The target was a MarR family transcriptional regulator from Sphingomonadales.

Target sequence: MTDMEETLLGLFTEVAIIEHLARTRIERISDNPAGAGEFGILNYFNRTHPDPDTIGGIAWAFQEDEAYTLSKIASLEAKGFVTVTPPLSRDSNAVVFVTEAGREAQEEKIRSMAPEFEQLVAEIPSADLATTVRTLREIRLTLDHLPDR

Starting minibinder sequence: SEEERRLLRSAVMMAKAVAYAYEEGDLEMLEKLAKLQKFRDYVRAFVKAVDPEEFDEDFDYSALSPEEAIEIFLKKIGELEKVLEKLEQ

Modelled complex:
């Protein structure tokens, strides 16, 4: 196995494990309004897609089926964290707007998680973390634009 | 292309949102929709799908005001069924 092959294996292995472990911890902290999947949609609007999006666009971004995405949007709407137009009763593939309450809920969740995650990475230089985020973003953008996706 | 098909799918959903807001007289929603960064791209994709043989490749949709873009969408909204048929192919 070449050094590059080992690096790529390590990269994608660590990403998968970190995602799974972090999700489990987020769900334990989530003692109120949005579960991890719903919170992921709020984070999507905050971090990677600041404009409103359609339910189909959200499902595409998450590589999930539209029915599952619709169920999460309906739950978020019932909580006042998103609004949709047209109403879901009229069209199941609506345009989704995050509300101020939804943005505040996402921010509050981040604040409640921050002390634990800061302790987790306390021994890692902040510059290394920043470089890692930039590198992962470049890889994610490449995957986002693959022609067969 | 697949990117064009995804853009058209979003344009169709945006057209439905514009039509609904217009029917309800919801001027605030129309303004919010028209201010979206990709709104003019949606208008262009929709117009191209409605009438591909007469589509003007040289027209600059990015220069449209929000009001002009809304008017074009509403003018073409009656052709939504034709665009939905193309998406099913």
């Amino acid at each position: 196995m070449t050094d590059m092959e080992e690096t790529l294996l390590g990269l994608f292995t660590e990403v998968a494990i970190i995602e799974h472990l972090a999700r489990t911890r987020i769900e334990r902290i989530s003692d109120n309004p949005a579960g991890a999947g719903e919170f992921g949609i709020l984070n999507y609007f905050n971090r990677t897609h600041p404009d409103p999006d359609t339910i189909g666009g959200i499902a595409w971004a998450f590589q999930e089926d539209e029915a599952y995405t619709l169920s999460k949007i309906a739950s978020l709407e019932a909580k006042g964290f998103v609004t949709v137009t047209p109403p879901l009763s009229r069209d199941s593939n609506a345009v989704v707007f995050v509300t101020e309450a939804g943005r505040e809920a996402q921010e509050e969740k981040i604040r409640s998680m921050a002390p634990e995650f800061e302790q987790l990475v306390a021994e890692i230089p902040s510059a290394d973390l920043a470089t890692t985020v930039r590198t992962l973003r470049e890889i994610r953008l490449t995957l986002d634009h693959l022609p067969d996706r | 292309s697949e990117e064009e098909r995804r853009l058209l799918r979003s344009a169709v959903m945006m057209a439905k949102a514009v039509a609904y807001a217009y029917e309800e007289g919801d001027l605030e929603m129309l303004e919010k929709l028209a201010k979206l960064q990709k709104f003019r791209d949606y208008v262009r994709a929709f117009v191209k799908a409605v009438d591909p043989e007469e589509f003007d490749e040289d027209f600059d949709y990015s220069a449209l005001s929000p009001e002009e873009a809304i008017e074009i969408f509403l003018k073409k909204i009656g052709e939504l069924e034709k665009v939905l048929e193309k998406l099913e192919q």

All structures and effects on binding were computed rather than measured.

The first candidate introduced p.Arg6Ile + p.Leu36His into the binder and came out behind the starting design in the prediction. Arg6, in helix 1, had rested against target Trp60, and Leu36, in the loop after helix 2, against target Pro52. The candidate could not be placed reliably on the target, and neither substitution could be blamed individually.

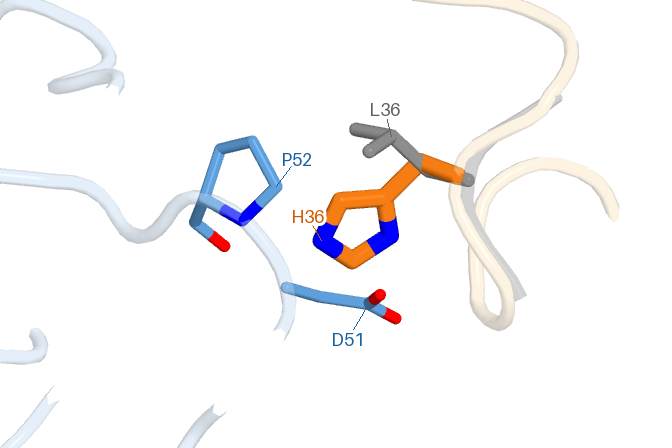
Binder p.Leu36His, overlaid on the earlier pose near target Asp51 and Pro52, with the old side chain in gray, the new one in orange and target residues in blue. In every panel, a dashed line is a polar contact in that particular model; the text goes by what most predictions agree on, which may be fewer bonds.

With p.Leu33Val + p.Leu36Val, computed binding stayed about the same, and the starting design remained the current lead. Val33, in helix 2, still met target Phe97, while Val36 touched target Asp51 as well as Pro52. Binder Lys16 gained contact with target Pro86, and binder Lys38 a backbone hydrogen bond to target Asp51, but the salt bridge from binder Arg9 to target Glu66 disappeared. These changes may have offset one another.

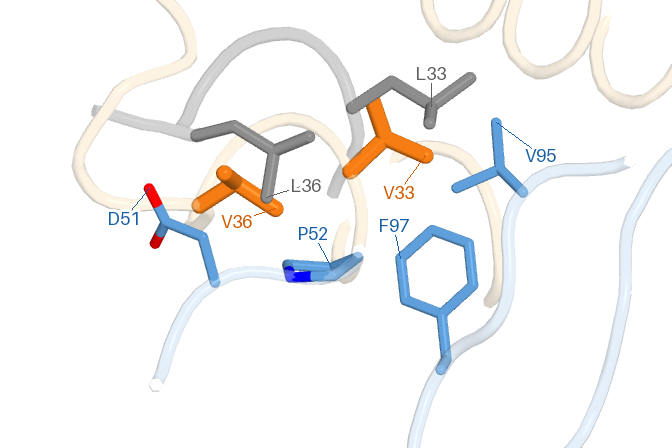
Binder p.Leu33Val + p.Leu36Val with target Asp51, Pro52, Val95 and Phe97.

The combination p.Glu2Val + p.Arg6Asn + p.Ala17Val + p.Leu36His was predicted to weaken binding greatly. In helix 1, Glu2 had only grazed target Pro147, whereas Ala17 had sat against the target strand residues Thr85 and Val95. The binder's partners for target Trp60 and Pro52 changed too, and no dependable pose emerged to help separate these effects.

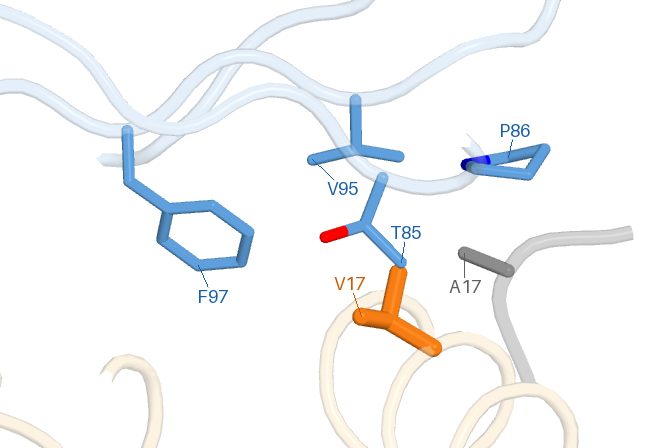
Binder p.Ala17Val with target Thr85, Pro86, Val95 and Phe97.

For p.Ala17Phe + p.Lys32Tyr + p.Leu33Ile + p.Lys38Arg, computed binding went down sharply. Binder Lys32 and Leu33 had both leaned on target Phe97, while Lys38, in helix 3, had made only marginal contact with target Asp51. An aromatic ring may not have fitted where the methyl group of Ala17 had been, although the new pose was uncertain and that substitution was not isolated.

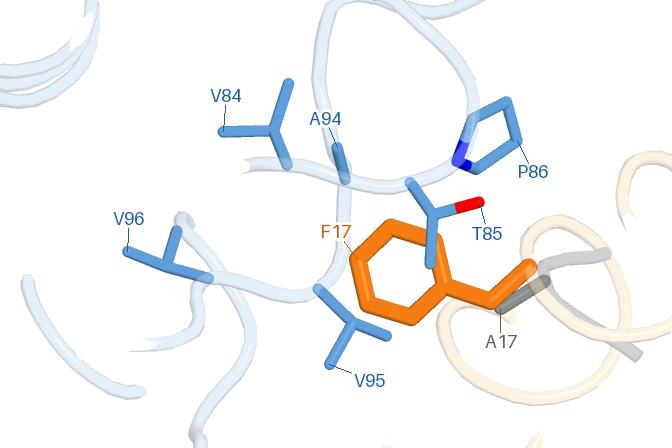
Binder p.Ala17Phe, overlaid on the earlier pose near target Thr85, Pro86, Ala94 and Val95.

The single substitution p.Glu23Tyr was expected to hurt binding. Glu23, in helix 1, had formed a salt bridge with Arg90 in a target loop. The new contacts could not be established, but neutral tyrosine cannot reproduce that charge pairing, which plausibly accounted for the decline.

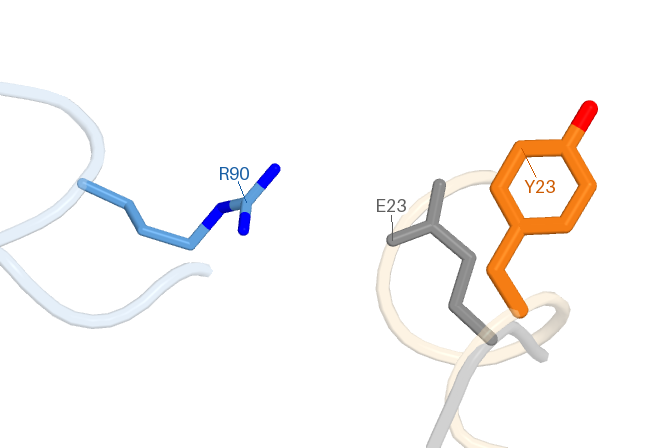
Binder p.Glu23Tyr with target Arg90.

The candidate carrying p.Arg6Phe came out behind in the prediction. Arginine had lain against Trp60 on a target helix, and its flat, charged end can interact favorably with an indole ring. Phenylalanine gave no trustworthy pose, suggesting that aromatic character alone could not replace arginine's reach or charge.

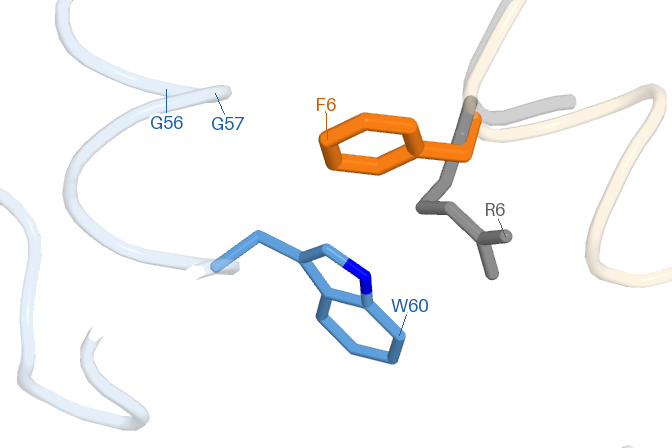
Binder p.Arg6Phe, overlaid on the earlier pose near target Gly56, Gly57 and Trp60.

Introducing p.Leu33Phe left computed binding essentially unchanged, and the substitution was not retained. Leucine had contacted target Phe97, and the larger ring reached target Thr85 and Val95 as well. This largely nonpolar strand surface apparently had room for it, but the salt bridge between binder Arg9 and target Glu66 was again lost, perhaps cancelling any benefit.

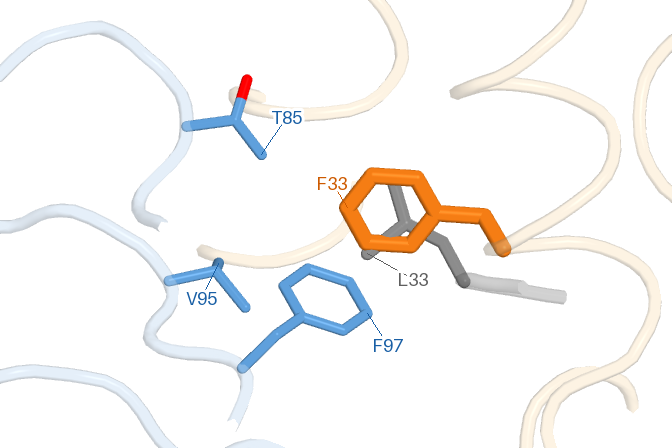
Binder p.Leu33Phe with target Thr85, Val95 and Phe97.

Together, p.Arg9Gly + p.Glu23Arg lowered computed binding. These helix 1 positions had supplied salt bridges to target Glu66 and Arg90, respectively. Glycine removed one charged partner and may have loosened the helix, while arginine risked repelling target Arg90. Both explanations remained inferences, since the binder's placement was unresolved.

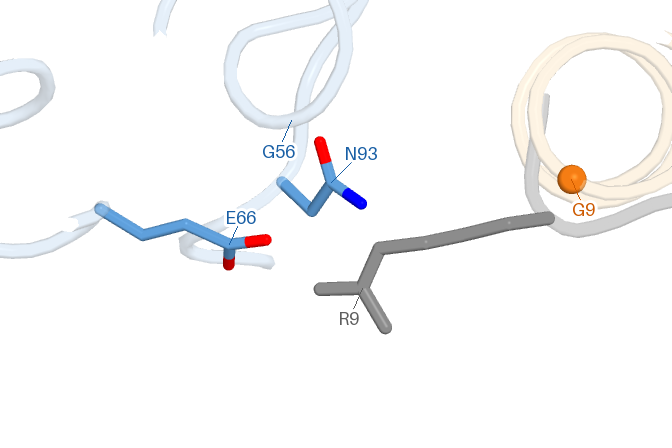
Binder p.Arg9Gly with target Gly56, Glu66 and Asn93.

The pair p.Glu2Arg + p.Tyr20Ile was predicted to weaken binding. Tyr20, in helix 1, had covered target Pro86, Pro87 and Arg90, whereas binder Glu2 had been peripheral. Aromatic rings often stack well against proline, making the lost tyrosine the likelier cause, although the candidate yielded no reliable pose and neither substitution was tested alone.

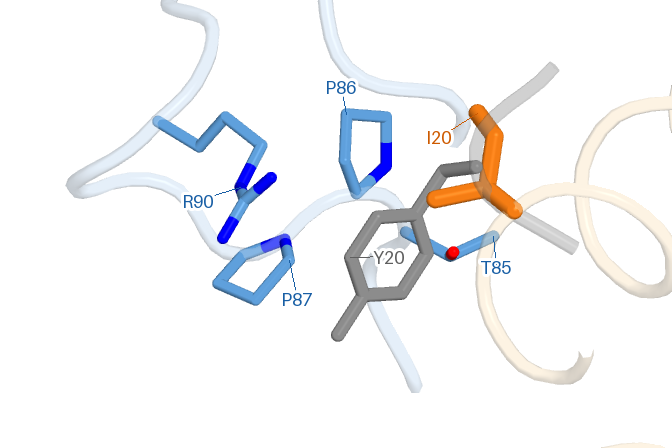
Binder p.Tyr20Ile with target Thr85, Pro86, Pro87 and Arg90.

With p.Ala17Leu, the candidate came out far behind in the prediction. Alanine had nestled against target Thr85 and Val95, and the leucine variant could not be positioned with confidence. Since both side chains are nonpolar, size was the probable obstacle: the extra bulk may have held helix 1 away from the target strands.

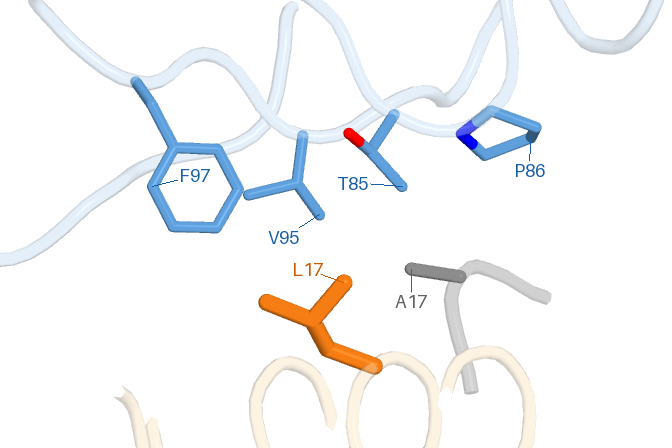
Binder p.Ala17Leu with target Thr85, Pro86, Val95 and Phe97.

On its own, p.Ala17Val was expected to hurt binding. Its contacts were uncertain, but even two additional methyl groups appeared to be too much beside target Thr85 and Val95, and valine also favors helices less than alanine does. The result suggested that this substitution had contributed to the decline of the earlier combination containing it.

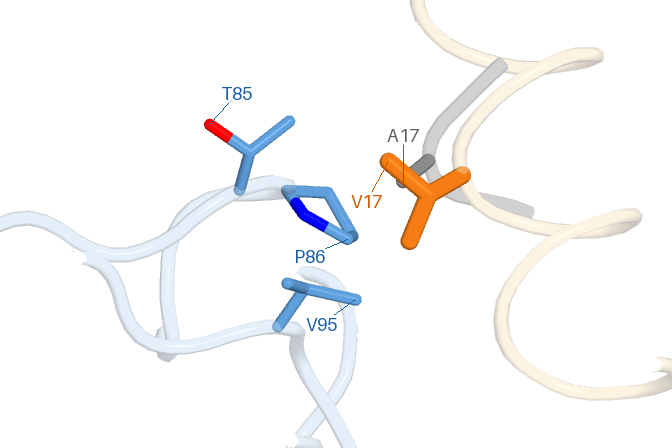
Binder p.Ala17Val with target Thr85, Pro86 and Val95.

The substitution p.Met29Val was predicted to strengthen binding, and this candidate replaced the starting design as the current lead. Valine, in helix 2, kept methionine's contacts with target Thr85 and Phe97. Elsewhere, binder Tyr20 now reached target Thr85, and binder Leu36 reached target Asp51. The compact side chain may have preserved the nonpolar contact while letting neighboring parts of the binder settle closer.

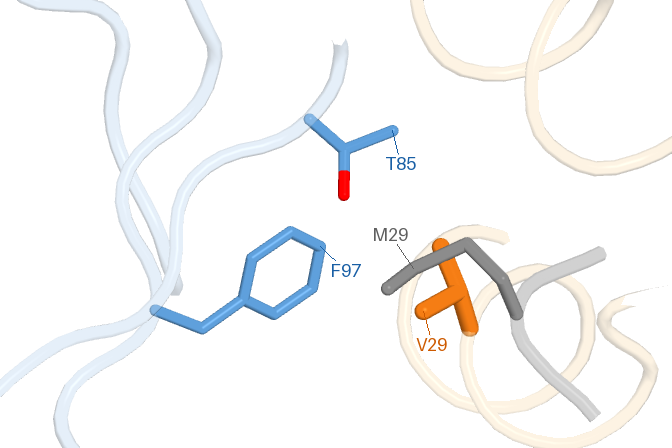
Binder p.Met29Val with target Thr85 and Phe97.

When p.Arg6Lys + p.Lys32Arg + p.Leu33Ile + p.Gln37Arg was added to the current lead, computed binding went down. Binder Lys6 still met target Trp60, and binder Arg32 and Ile33 still met target Phe97. However, Arg32 lay close to the like charge of target Arg103. Binder loop position 37 also lost its backbone hydrogen bond to target Asp51, which it now only brushed, and binder Val29 parted from target Thr85. Repulsion and lost contacts could both have contributed.

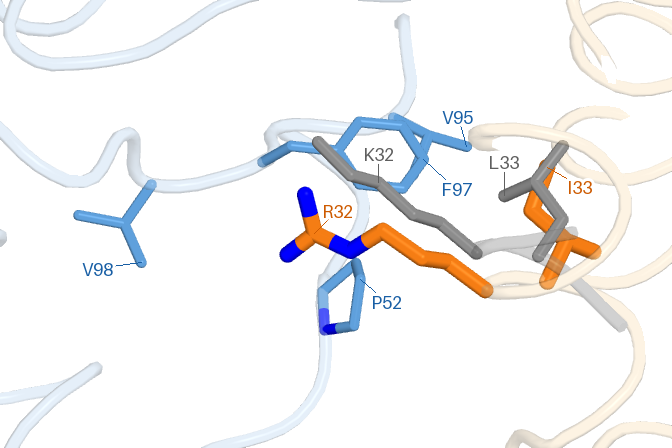
Binder p.Lys32Arg + p.Leu33Ile with target Pro52, Val95, Phe97 and Val98.

The candidate with p.Leu36Lys came out behind the current lead in the prediction. Lysine retained leucine's contacts with target Asp51 and Pro52 and added a salt bridge to Asp51, so the contacts alone did not explain the result. The cost of immobilizing a flexible, charged side chain and partly removing it from water may have outweighed the new pairing.

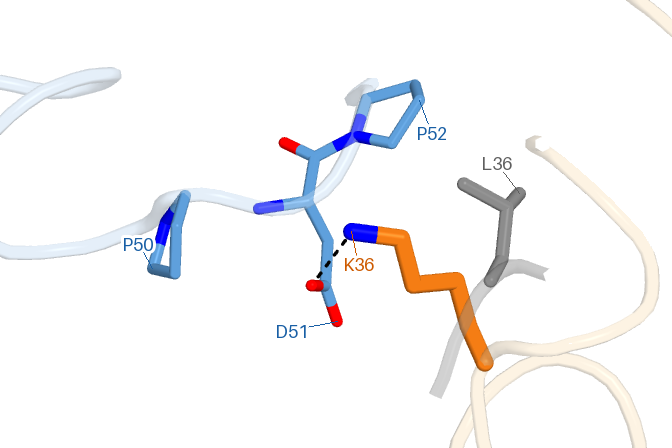
Binder p.Leu36Lys with target Pro50, Asp51 and Pro52.

For p.Arg6Met + p.Arg9Lys, computed binding fell steeply. Binder Met6 still lay against target Trp60, and binder Lys9 kept the salt bridge to target Glu66, leaving so large a decline unexplained by the contacts. Arginine's broad guanidinium group may have offered better stacking or hydrogen-bond geometry at either position or both.

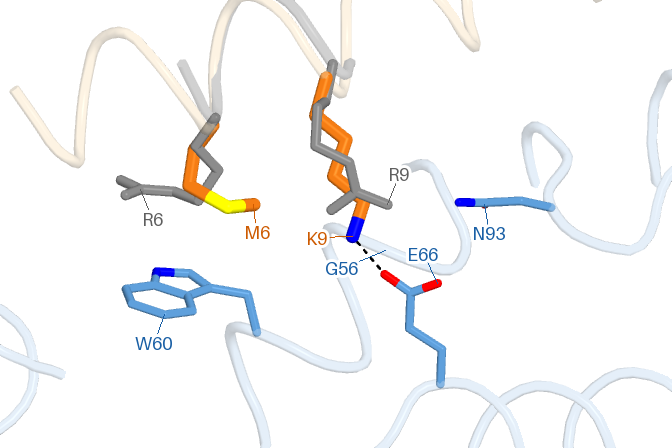
Binder p.Arg6Met + p.Arg9Lys with target Gly56, Trp60, Glu66 and Asn93.

The pair p.Lys16Asn + p.Glu79Ser was expected to help binding, and both substitutions joined Val29 in the current lead. Lys16, in helix 1, had formed a salt bridge with target Asp91. Asparagine instead made hydrogen bonds to Asp91 and the backbone of target Asn93, while touching target Pro86 and Asn93. Binder Ser10 gained a hydrogen bond and close contact with target Thr54, and binder Met13 reached target Ile55, although binder Tyr20 and Val29 both lost touch with target Thr85. Binder loop position 79 had no stable target contact before or after. A short amide fitting the polar target loop was therefore the likelier explanation, though its effect was not isolated.

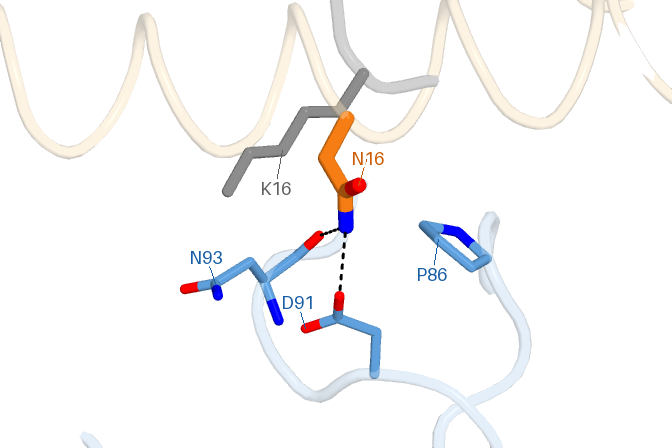
Binder p.Lys16Asn with target Pro86, Asp91 and Asn93.

With p.Glu2His + p.Glu3Tyr + p.Met13Ser + p.Phe46Tyr, computed binding went up, and all four substitutions were carried forward. Met13, in helix 1, had contacted target Thr54, Ile55, Gly56 and Asn93. Serine kept Thr54 and Asn93, gave up the other two and added target Ala94. Binder His2 only skimmed target Trp60, and neither Tyr3 in helix 1 nor Tyr46 in helix 3 engaged the target consistently. A small polar residue at position 13 may have fitted better between the target loops, but the gain could be assigned only to the group.

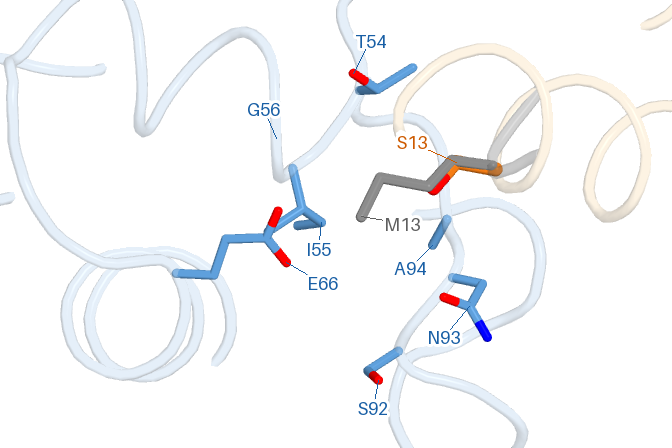
Binder p.Met13Ser with target Thr54, Ile55, Gly56, Asn93 and Ala94.

The combination p.Arg9Gln + p.Ser13Phe + p.Tyr20Met + p.Lys32Glu came out far behind in the prediction. Binder Arg9 had held a salt bridge to target Glu66 and a hydrogen bond to target Asn93, and glutamine lacked its charge. The other substitutions put a bulky ring in serine's place, removed the aromatic partner of target Pro86 and Pro87, and reversed the charge beside target Phe97. Any of these could have mattered, and no credible pose was available to distinguish them.

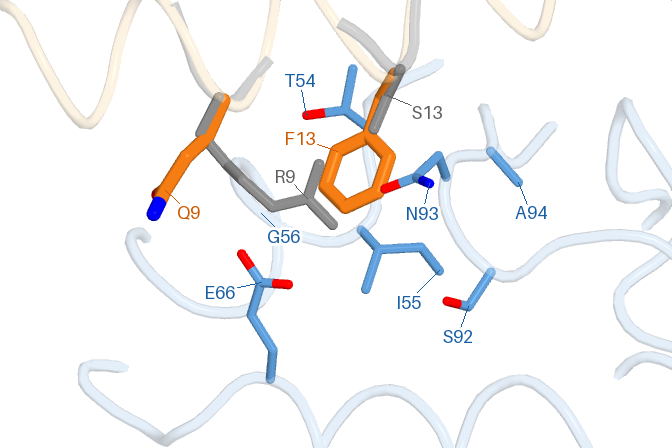
Binder p.Arg9Gln + p.Ser13Phe, overlaid on the earlier pose near target Thr54, Glu66, Asn93 and Ala94.

The best design overall carried p.Glu2His + p.Glu3Tyr + p.Met13Ser + p.Lys16Asn + p.Met29Val + p.Phe46Tyr + p.Glu79Ser. It came out far ahead of the starting design in the prediction, with a confidently modelled interface.

Final minibinder sequence: SHYERRLLRSAVSMANAVAYAYEEGDLEVLEKLAKLQKFRDYVRAYVKAVDPEEFDEDFDYSALSPEEAIEIFLKKIGSLEKVLEKLEQ

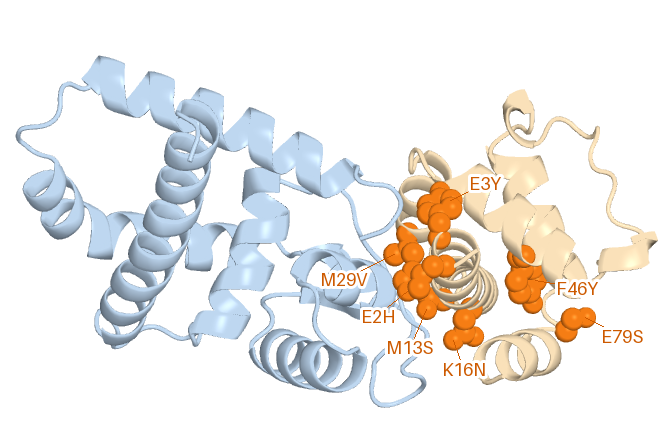
The whole final complex, with the target in pale blue, the binder in pale orange and the side chains that differ from the start as orange spheres.

Against this target, the predictions favored an interface carried mainly by binder helix 1, with Arg6 against target Trp60 and Arg9 paired with target Glu66. They favored short polar side chains facing the target loops, namely Ser10 and Ser13 beside target Thr54 and Asn16 hydrogen-bonded to target Asp91 and Asn93. Binder Met14 and the small Ala17 met target Val95, and the ring of binder Tyr20 covered target Pro86 and Pro87. In helix 2, compact Val29 joined Lys32 and a nonpolar residue at position 33 around target Phe97, followed by Leu36 beside target Asp51. Position 33 appeared to tolerate a range of sizes.

The clearest thing to avoid was added bulk at binder position 17. The predictions also disfavored phenylalanine at 6, tyrosine in place of Glu23 and lysine at 36, while the case for keeping Arg9, Tyr20 and Lys32 rested on combined substitutions. Overall, they appeared to favor a close fit by compact side chains over larger residues or an additional salt bridge.